# Fitting a minibinder to an SRPBCC family protein

How does a small protein grip a surface that is oily, flexible and bordered by positive charge? This site on an SRPBCC family protein presents a helix rich in methionine and leucine, with strands, loops and basic side chains nearby. A binder has to cover the nonpolar surface while accommodating the polar groups around it.

Target sequence: MAFTRTATIAASPDLVFSVLSDLAGAQRWMPAIQRIDSVSPDPFRLGTSWLETRKAGNRVMQSAVSVSTFQPPSQLGLHVEAKAMKGDLSFQLAPKSAGTEVTYEAQMWGRGLMRLMTGTINRMMAAEDNDIIDRLRTQVEGRRA

Starting sequence of the 65-residue minibinder: SAAENRARFERAKQDPMFRLMFSAWKAMKRIARERGDTSQEAKPSIAAVASMIKDFYGVVLGDND

The predicted pose of the binder on its target:
């Protein structure tokens, strides 16, 4: 049901966490994001929220995103609410000798009758996010340079 | 054309993800019929799944499917 990926990034947990919490840089490693709006006041913290617009085919989809878990530099959790679906995403960062072990977990559910599409929604998300840690690694490496 | 759409439908049936989407779409339509004047929730959901099917497989679903 939940999609999980684990890989190591050759950078400190603090640096990896800084990229995860940088909304201004999000589009660089998550290109499906078209716009981020209505960002709650600084600083980035538990309860930080924004509106996120993603393009899917010929449609735009808008989601309300909020920080549901905030334990720098080890944990970031996000809750997503959209018209057709909702979900929870998490990043767990563990220090390792070679850097940071990043575990990404994501699960979505259809809302209302779209609950019947929950399996399909999660299969699509897993395909889209299959390389999410590789994309994060590239962004983190750009930050180090 | 109707013939081209039917051919795309028959090819799409080979894909497990299409079968899940189509099954969900049919179930939503059945639930909508059973509840009568269906909630505002049912119509958008039925349309969204039909649109996804069209986007992914090129198949247009109608009221007679």
């Amino acid at each position: 049901m939940a999609f999980t990926r684990t890989a190591t990034i050759a950078a400190s947990p603090d640096l990896v966490f800084s990229v995860l919490s940088d909304l201004a840089g999000a589009q660089r490693w998550m290109p499906a994001i078209q716009r981020i709006d209505s960002v709650s006041p600084d600083p980035f913290r538990l309860g930080t929220s924004w509106l996120e617009t993603r393009k899917a085919g010929n449609r735009v989809m808008q989601s309300a995103v909020s920080v549901s878990t905030f334990q720098p530099p080890s944990q970031l959790g996000l809750h997503v609410e959209a018209k057709a679906m909702k979900g929870d995403l998490s990043f767990q960062l563990a220090p390792k000798s070679a850097g940071t072990e990043v575990t990404y977990e994501a699960q979505m559910w259809g809302r209302g009758l779209m609950r019947l599409m929950t399996g399909t929604i999660n299969r699509m998300m897993a395909a889209e996010d299959n390389d999410i840690i590789d994309r994060l690694r590239t962004q983190v490496e750009g930050r180090r340079a | 054309s109707a013939a081209e759409n039917r051919a795309r439908f028959e090819r799409a049936k080979q894909d497990p993800m299409f079968r899940l989407m189509f099954s969900a779409w049919k179930a939503m339509k059945r639930i909508a019929r059973e509840r009568g004047d269906t909630s505002q929730e049912a119509k958008p959901s039925i349309a969204a799944v039909a649109s996804m099917i069209k986007d992914f497989y090129g198949v247009v679903l109608g009221d007679n499917d």

All the structures and binding outcomes here are computed, and none is measured. Each step makes one or more swaps in the baseline, the best binder so far, and compares the variant with it. At the outset, binder helices 2 and 3 lie against the target from Leu113 to Met124, and helix 3 also reaches target Arg59.

## The surface around target Leu113

Q: In step 1, is the combination of Ala42 to Leu, Ser45 to Leu and Ser51 to Trp an upgrade?

A: No, a predicted downgrade. In the baseline's helix 3, Ala42 grazes target Leu113, Ser45 rests on target Met114, and Ser51 hydrogen-bonds to target Arg59. The variant has no reliable pose. Every swap adds bulk, so crowding is plausible, but none can be blamed individually.

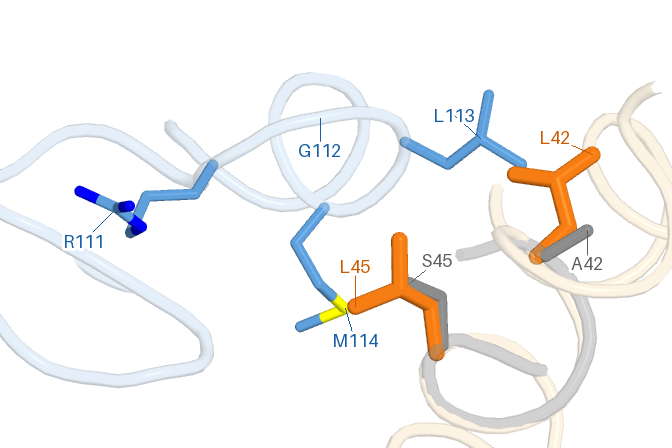
Ser45 to Leu and Ala42 to Leu overlaid on the baseline pose, with old side chains gray, new ones orange, and target Arg111, Gly112, Leu113 and Met114 blue. Each close-up shows one of several predicted models, with close polar atoms joined by dashes; only those that persist from model to model count as bonds in the text.

Q: Would step 2, Ala42 to Ile alone, be preferred over the baseline for engaging the target?

A: No, the baseline is predicted to bind better. Alanine's light touch on target Leu113 gives way to an uncertain pose. A faint contact need not mean spare room, and isoleucine, which branches next to the backbone, also suits a helix less well.

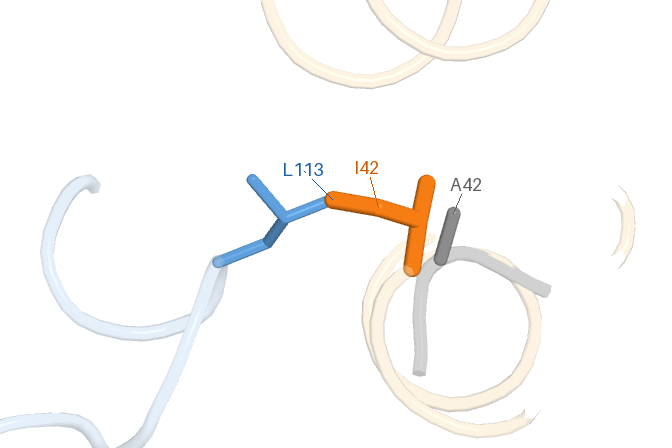
Ala42 to Ile beside target Leu113, overlaid on the baseline pose.

Q: Should we expect step 3, Ile31 to Val, Ala42 to Ile and Met52 to Trp, to keep, gain or lose binding?

A: It is expected to lose binding. Binder Ile31, on helix 2, normally meets target Leu113, while Met52, on helix 3, lies against target Met117 and Met124. The variant cannot be placed with confidence. Since Ala42 to Ile is unfavorable alone, we learn little about its companions, and the starting design remains the baseline.

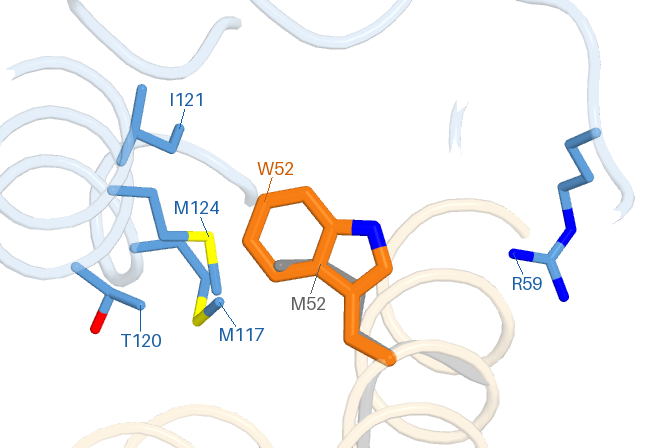
Met52 to Trp overlaid on the baseline pose, near target Arg59, Met117, Thr120, Ile121 and Met124.

## Beside target Arg123 and Arg59

Q: Is step 4, Leu20 to Ala, an upgrade?

A: Yes, a predicted upgrade, and Ala20 joins the baseline. On binder helix 2, leucine presses against target Arg123, whereas alanine only brushes that residue and target Thr120. The contacts do not explain the gain, though a smaller neighbor may leave the arginine freer to interact with water.

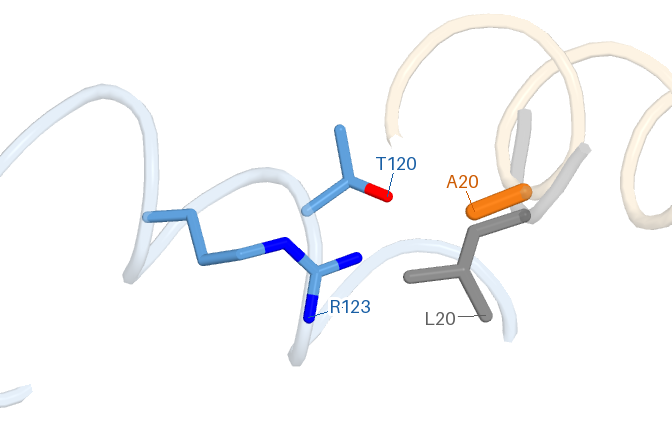
Leu20 to Ala opposite target Thr120 and Arg123.

Q: Would we prefer step 5, Asp55 to Glu, over the baseline?

A: No; neither is predicted to bind better, so Asp55 stays. Both acids form a salt bridge from binder helix 3 to target Arg59. The longer glutamate also contacts target Gly57 and Asn58, hydrogen-bonding to the latter's backbone. However, binder Ser51 loses its hydrogen bond to target Arg59, and the changes may cancel.

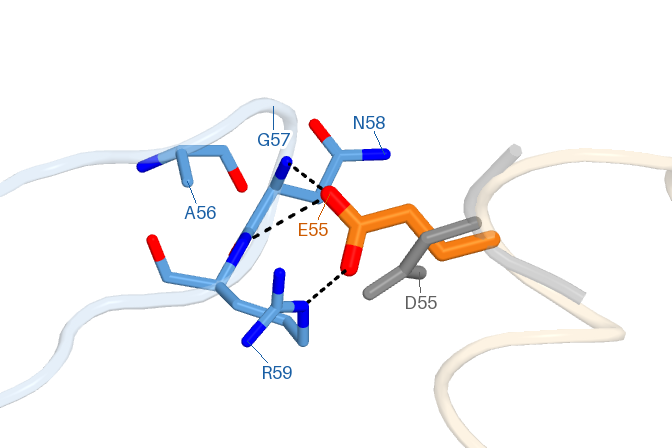
Asp55 to Glu with target Ala56, Gly57, Asn58 and Arg59.

## Along the target's nonpolar helix

Q: Step 6 applies Ala42 to Ile to the current baseline. Is binding expected to hold, rise or fall?

A: It is expected to fall sharply. Binder Ala42 just reaches target Leu113, and with isoleucine there is again no dependable pose. The same swap is therefore unfavorable with either leucine or alanine at binder position 20.

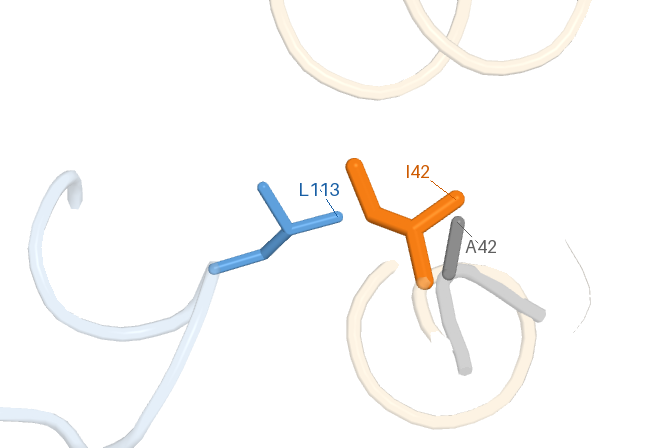
Ala42 to Ile superimposed on the baseline pose, next to target Leu113.

Q: Is step 7, Ala3 to Glu, Ser45 to Asp and Ala47 to Glu, an upgrade?

A: No, a large predicted downgrade. Binder Ala3, on helix 1, and Ala47, on helix 3, have no lasting target contact, but Ser45 sits against target Met114. Burying a carboxylate there would cost it favorable interactions with water. That makes Asp45 a suspect, although the combined swaps and uncertain pose leave the cause open.

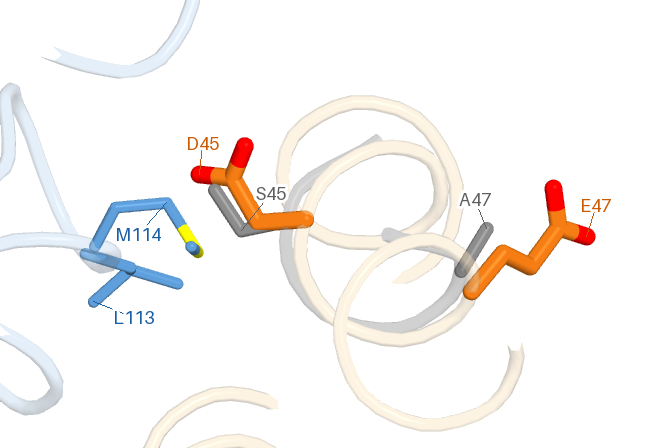
Ser45 to Asp and Ala47 to Glu, with target Leu113 and Met114.

Q: Would step 8, Met21 to Phe, Ile31 to Trp and Met52 to Ile, be preferred for engaging the target?

A: No, the baseline is predicted to bind far better. Its Met21 and Met52 both meet target Met117, extending to target Thr120 and Met124 respectively, while its Ile31 covers target Leu113. The variant's placement is unreliable. All the replacements are hydrophobic, which suggests that shape matters as well as oiliness.

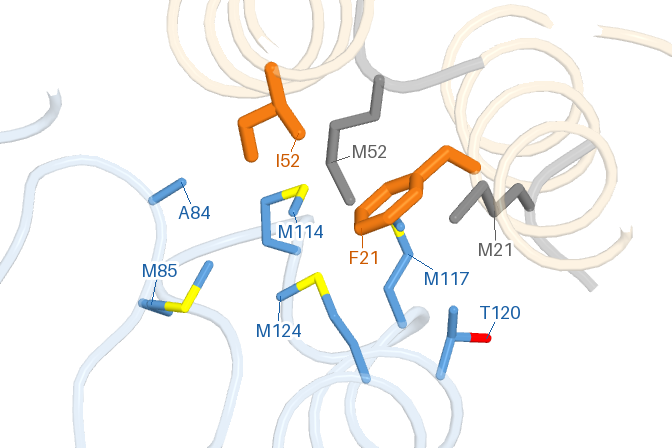
Met21 to Phe and Met52 to Ile, with target residues including Met114, Met117, Thr120 and Met124.

Q: Is step 9, Ala42 to Leu, expected to keep, gain or lose binding?

A: A heavy loss is expected. Alanine's glancing contact with target Leu113 is replaced by no trustworthy arrangement. Leucine is comfortable in helices, so size is a likelier explanation than branching for why both it and isoleucine fare poorly here.

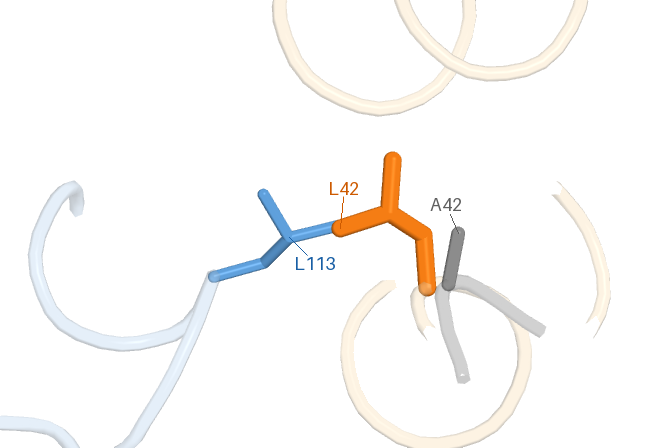
Ala42 to Leu laid onto the baseline pose beside target Leu113.

## From target Met117 to Met124

Q: Is step 10, Phe56 to Arg, an upgrade?

A: Yes, a predicted upgrade, and Arg56 is carried forward. Phenylalanine on binder helix 3 leans on target Met124, which arginine hardly reaches. Meanwhile, binder Met17 picks up a contact with target Arg123. Perhaps this edge suits a water-loving side chain, or the helices settle differently; the contacts alone cannot say.

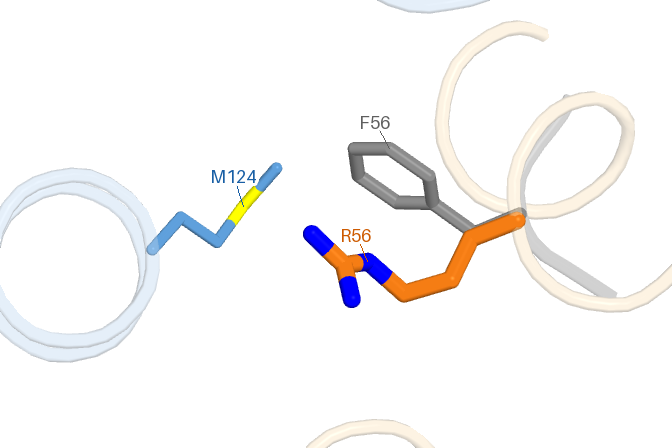
Phe56 to Arg beside target Met124.

Q: Would step 11, Met21 to Leu, be preferred over the baseline?

A: No, modelled binding is far better for the baseline. Its Met21 extends from helix 2 onto target Met117 and Thr120, whereas the leucine variant finds no convincing pose. Methionine's slender, flexible chain probably fits where a forked one cannot.

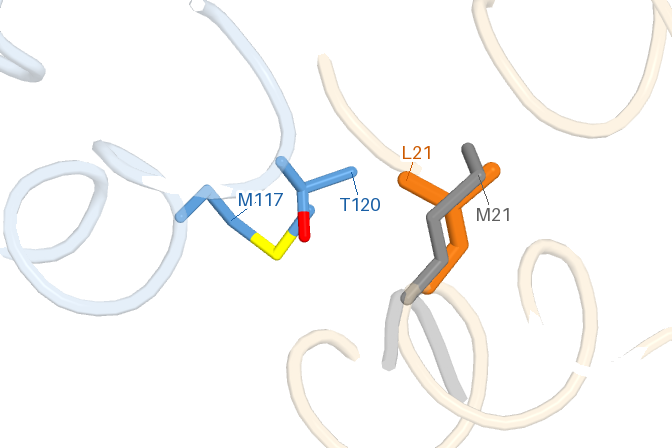
Met21 to Leu facing target Met117 and Thr120.

Q: In step 12, should Gln14 to Asp, Met21 to Leu and Lys54 to Arg preserve, strengthen or weaken binding?

A: They are predicted to weaken it greatly. Binder Gln14, on helix 1, and Lys54, on helix 3, make no persistent target contact, and the new pose is uncertain. Disturbing the fit of binder Met21 against target Met117 and Thr120 could account for the result, and the other swaps do not rescue it.

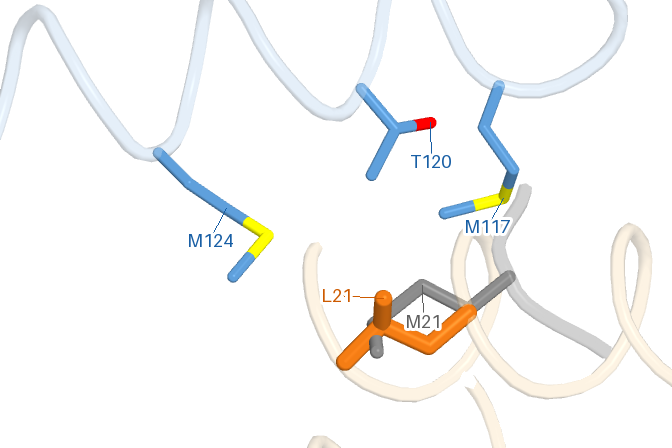
Met21 to Leu with target Met117, Thr120 and Met124.

## Where the target's loops meet its helix

Q: Is step 13, Pro44 to Asp, an upgrade?

A: Yes, a computed upgrade, and Asp44 enters the baseline. Proline on binder helix 3 has no regular partner on the target, while aspartate forms a salt bridge with target Lys83. Pairing opposite charges plausibly supplies the gain, though removing proline may also relax the backbone.

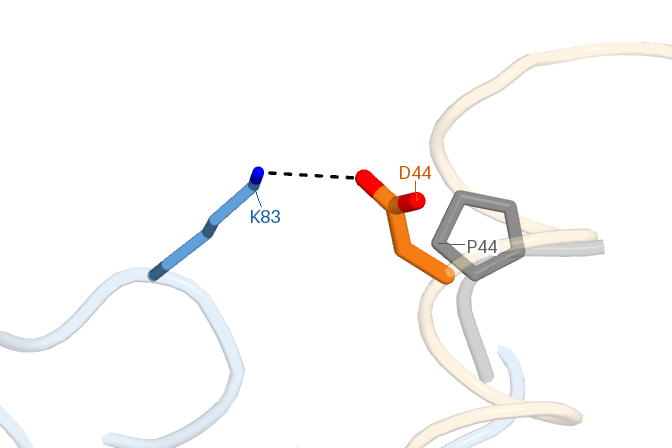
Pro44 to Asp with target Lys83.

Q: Would we choose step 14, Ala24 to Val, Met28 to Ala and Ser45 to Thr, over the baseline?

A: No, the baseline is predicted to bind much better. Binder Met28 spans target Leu113, Met114 and Leu116, while alanine only skims Leu113. Binder Val24 keeps target Met117 but loses Leu116. Binder Thr45 adds target Leu113 to its Met114 contact, and binder Glu41 now meets target Gly112 and hydrogen-bonds to the Leu113 backbone. These additions apparently cannot offset the thinner packing along binder helix 2.

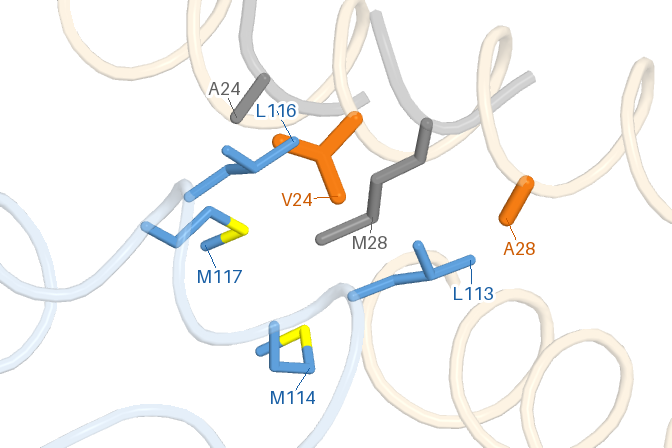
Ala24 to Val and Met28 to Ala opposite target Leu113, Met114, Leu116 and Met117.

Q: Is step 15, Gln40 to Glu, Ser45 to Pro and Ala48 to Trp, expected to keep, gain or lose binding?

A: It is expected to gain binding, and all three helix 3 swaps are kept. Where Ala48 has no stable contact, tryptophan hydrogen-bonds to target Asn58 and lies against target Arg59, Ala84, Met85 and Met114. Its broad ring and NH group suit this mixed surface. Binder Pro45 adds target Leu113 to Met114, while position 40 stays out of contact.

Elsewhere, binder Asp44 switches its salt bridge from target Lys83 to Arg59, and binder Ser51 hydrogen-bonds to target Asn58. Binder Val49 and Met52 ease away from target Met114 and Met117 respectively. The credit belongs to the swaps as a group.

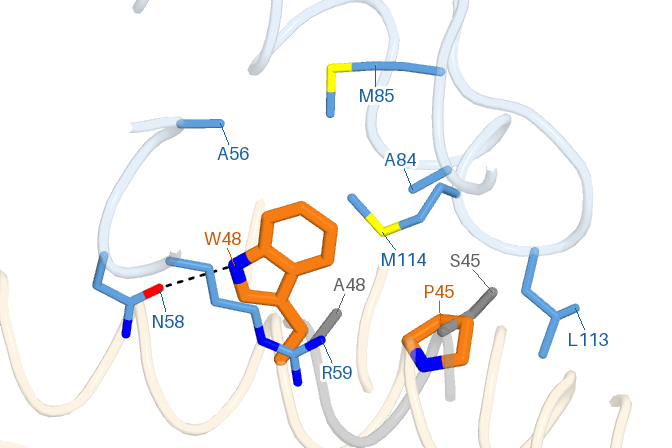
Ala48 to Trp and Ser45 to Pro among target Asn58, Arg59, Ala84, Met85, Leu113 and Met114.

Q: Is step 16, Ala24 to Val alone, an upgrade?

A: No, a predicted downgrade. Valine keeps alanine's contacts with target Leu116 and Met117, but binder Met21 loses target Met117 and binder Met28 loses target Leu116. Although binder Met52 regains target Met117, the extra bulk seems to prop helix 2 away from the surface.

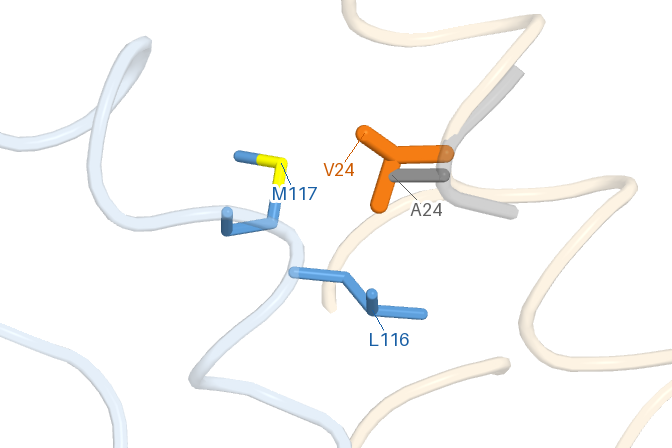
Ala24 to Val facing target Leu116 and Met117.

Q: Would step 17, Met52 to Phe, be preferred for engaging the target?

A: No, predicted binding strongly favors the baseline. Methionine lightly touches target Asn58, Met114, Met117 and Met124, while phenylalanine settles on Met124. Binder Trp48 loses its hydrogen bond to target Asn58 and its contact with target Ala84, and binder Asp44 shifts from target Arg59 to Lys83. The rigid ring may gain its own contact at its neighbors' expense.

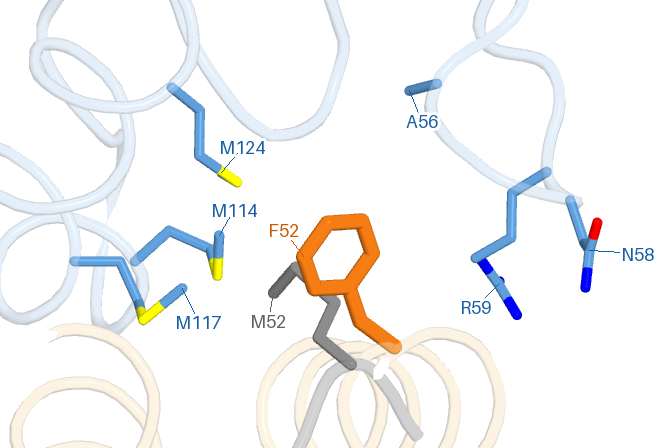
Met52 to Phe among target Asn58, Arg59, Met114, Met117 and Met124.

Q: For step 18, Trp48 to Lys, do we expect binding to be kept, gained or lost?

A: We expect a loss. Lysine retains contact with target Ala84 and Met114, but gives up target Met85 and the hydrogen bond to target Asn58, and brings positive charge near target Arg59. Binder Asp44 moves from target Arg59 to Lys83, binder Ser51 from target Asn58 to Arg59, and binder Val49 regains target Met114. Both repulsion and the missing ring may contribute.

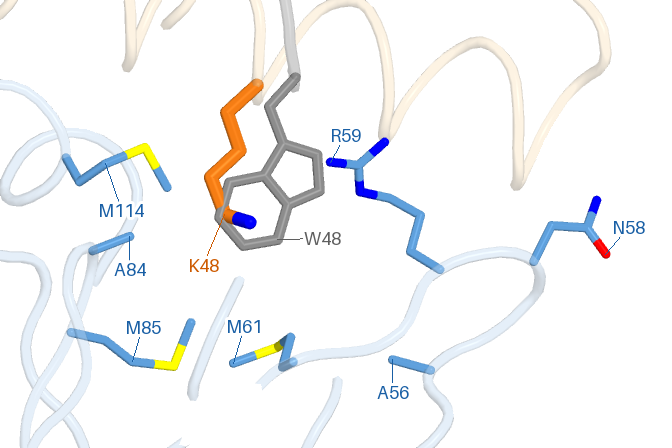
Trp48 to Lys among target Asn58, Arg59, Met61, Ala84, Met85 and Met114.

Q: Is step 19, Glu41 to Asp, an upgrade?

A: No, the prediction is more of a sidegrade, so Glu41 stays. Glutamate on binder helix 3 grazes target Leu113, whereas aspartate forms a salt bridge with target Lys83. An exposed charge pair may barely repay the cost of displacing water.

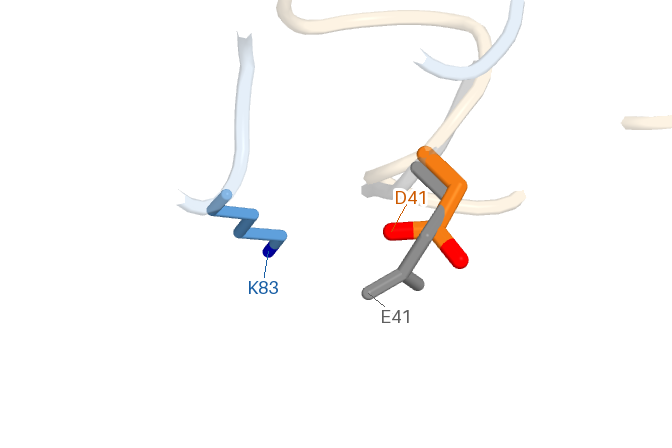
Glu41 to Asp with target Lys83.

## The whole interface

The best design is the baseline set in step 15, which is predicted to bind far better than the start. It carries Leu20 to Ala, Gln40 to Glu, Pro44 to Asp, Ser45 to Pro, Ala48 to Trp and Phe56 to Arg, and its interface is modelled with confidence.

Its sequence: SAAENRARFERAKQDPMFRAMFSAWKAMKRIARERGDTSEEAKDPIAWVASMIKDRYGVVLGDND

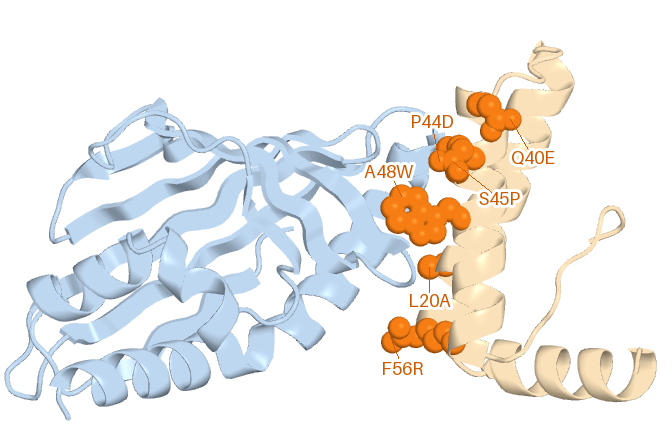
The final complex, with the target pale blue, the binder pale orange, and side chains that differ from the start as orange spheres.

What does this target want from a binder? The predictions favor a closely fitted nonpolar face, with binder Met17, Met21, Ala24, Met28 and Ile31 following the target helix from Met124 to Leu113, supported by binder Pro45 and Val49. They prefer flexible methionine at binder positions 21 and 52, and probably 28, with small alanine at 20, 24 and 42.

Beside that face, they favor binder Trp48 bridging the target's loops and helix, an acid at binder position 44 within reach of target Arg59 or Lys83, and arginine over phenylalanine at 56. Binder Ser51 and Asp55 supply hydrogen bonds to target Asn58.

The predictions discourage extra bulk at binder positions 24 and 42, leucine at 21, an aromatic ring at 52, lysine at 48 and, less certainly, an acid at 45. They also suggest judging any new contact together with what it costs the residues around it.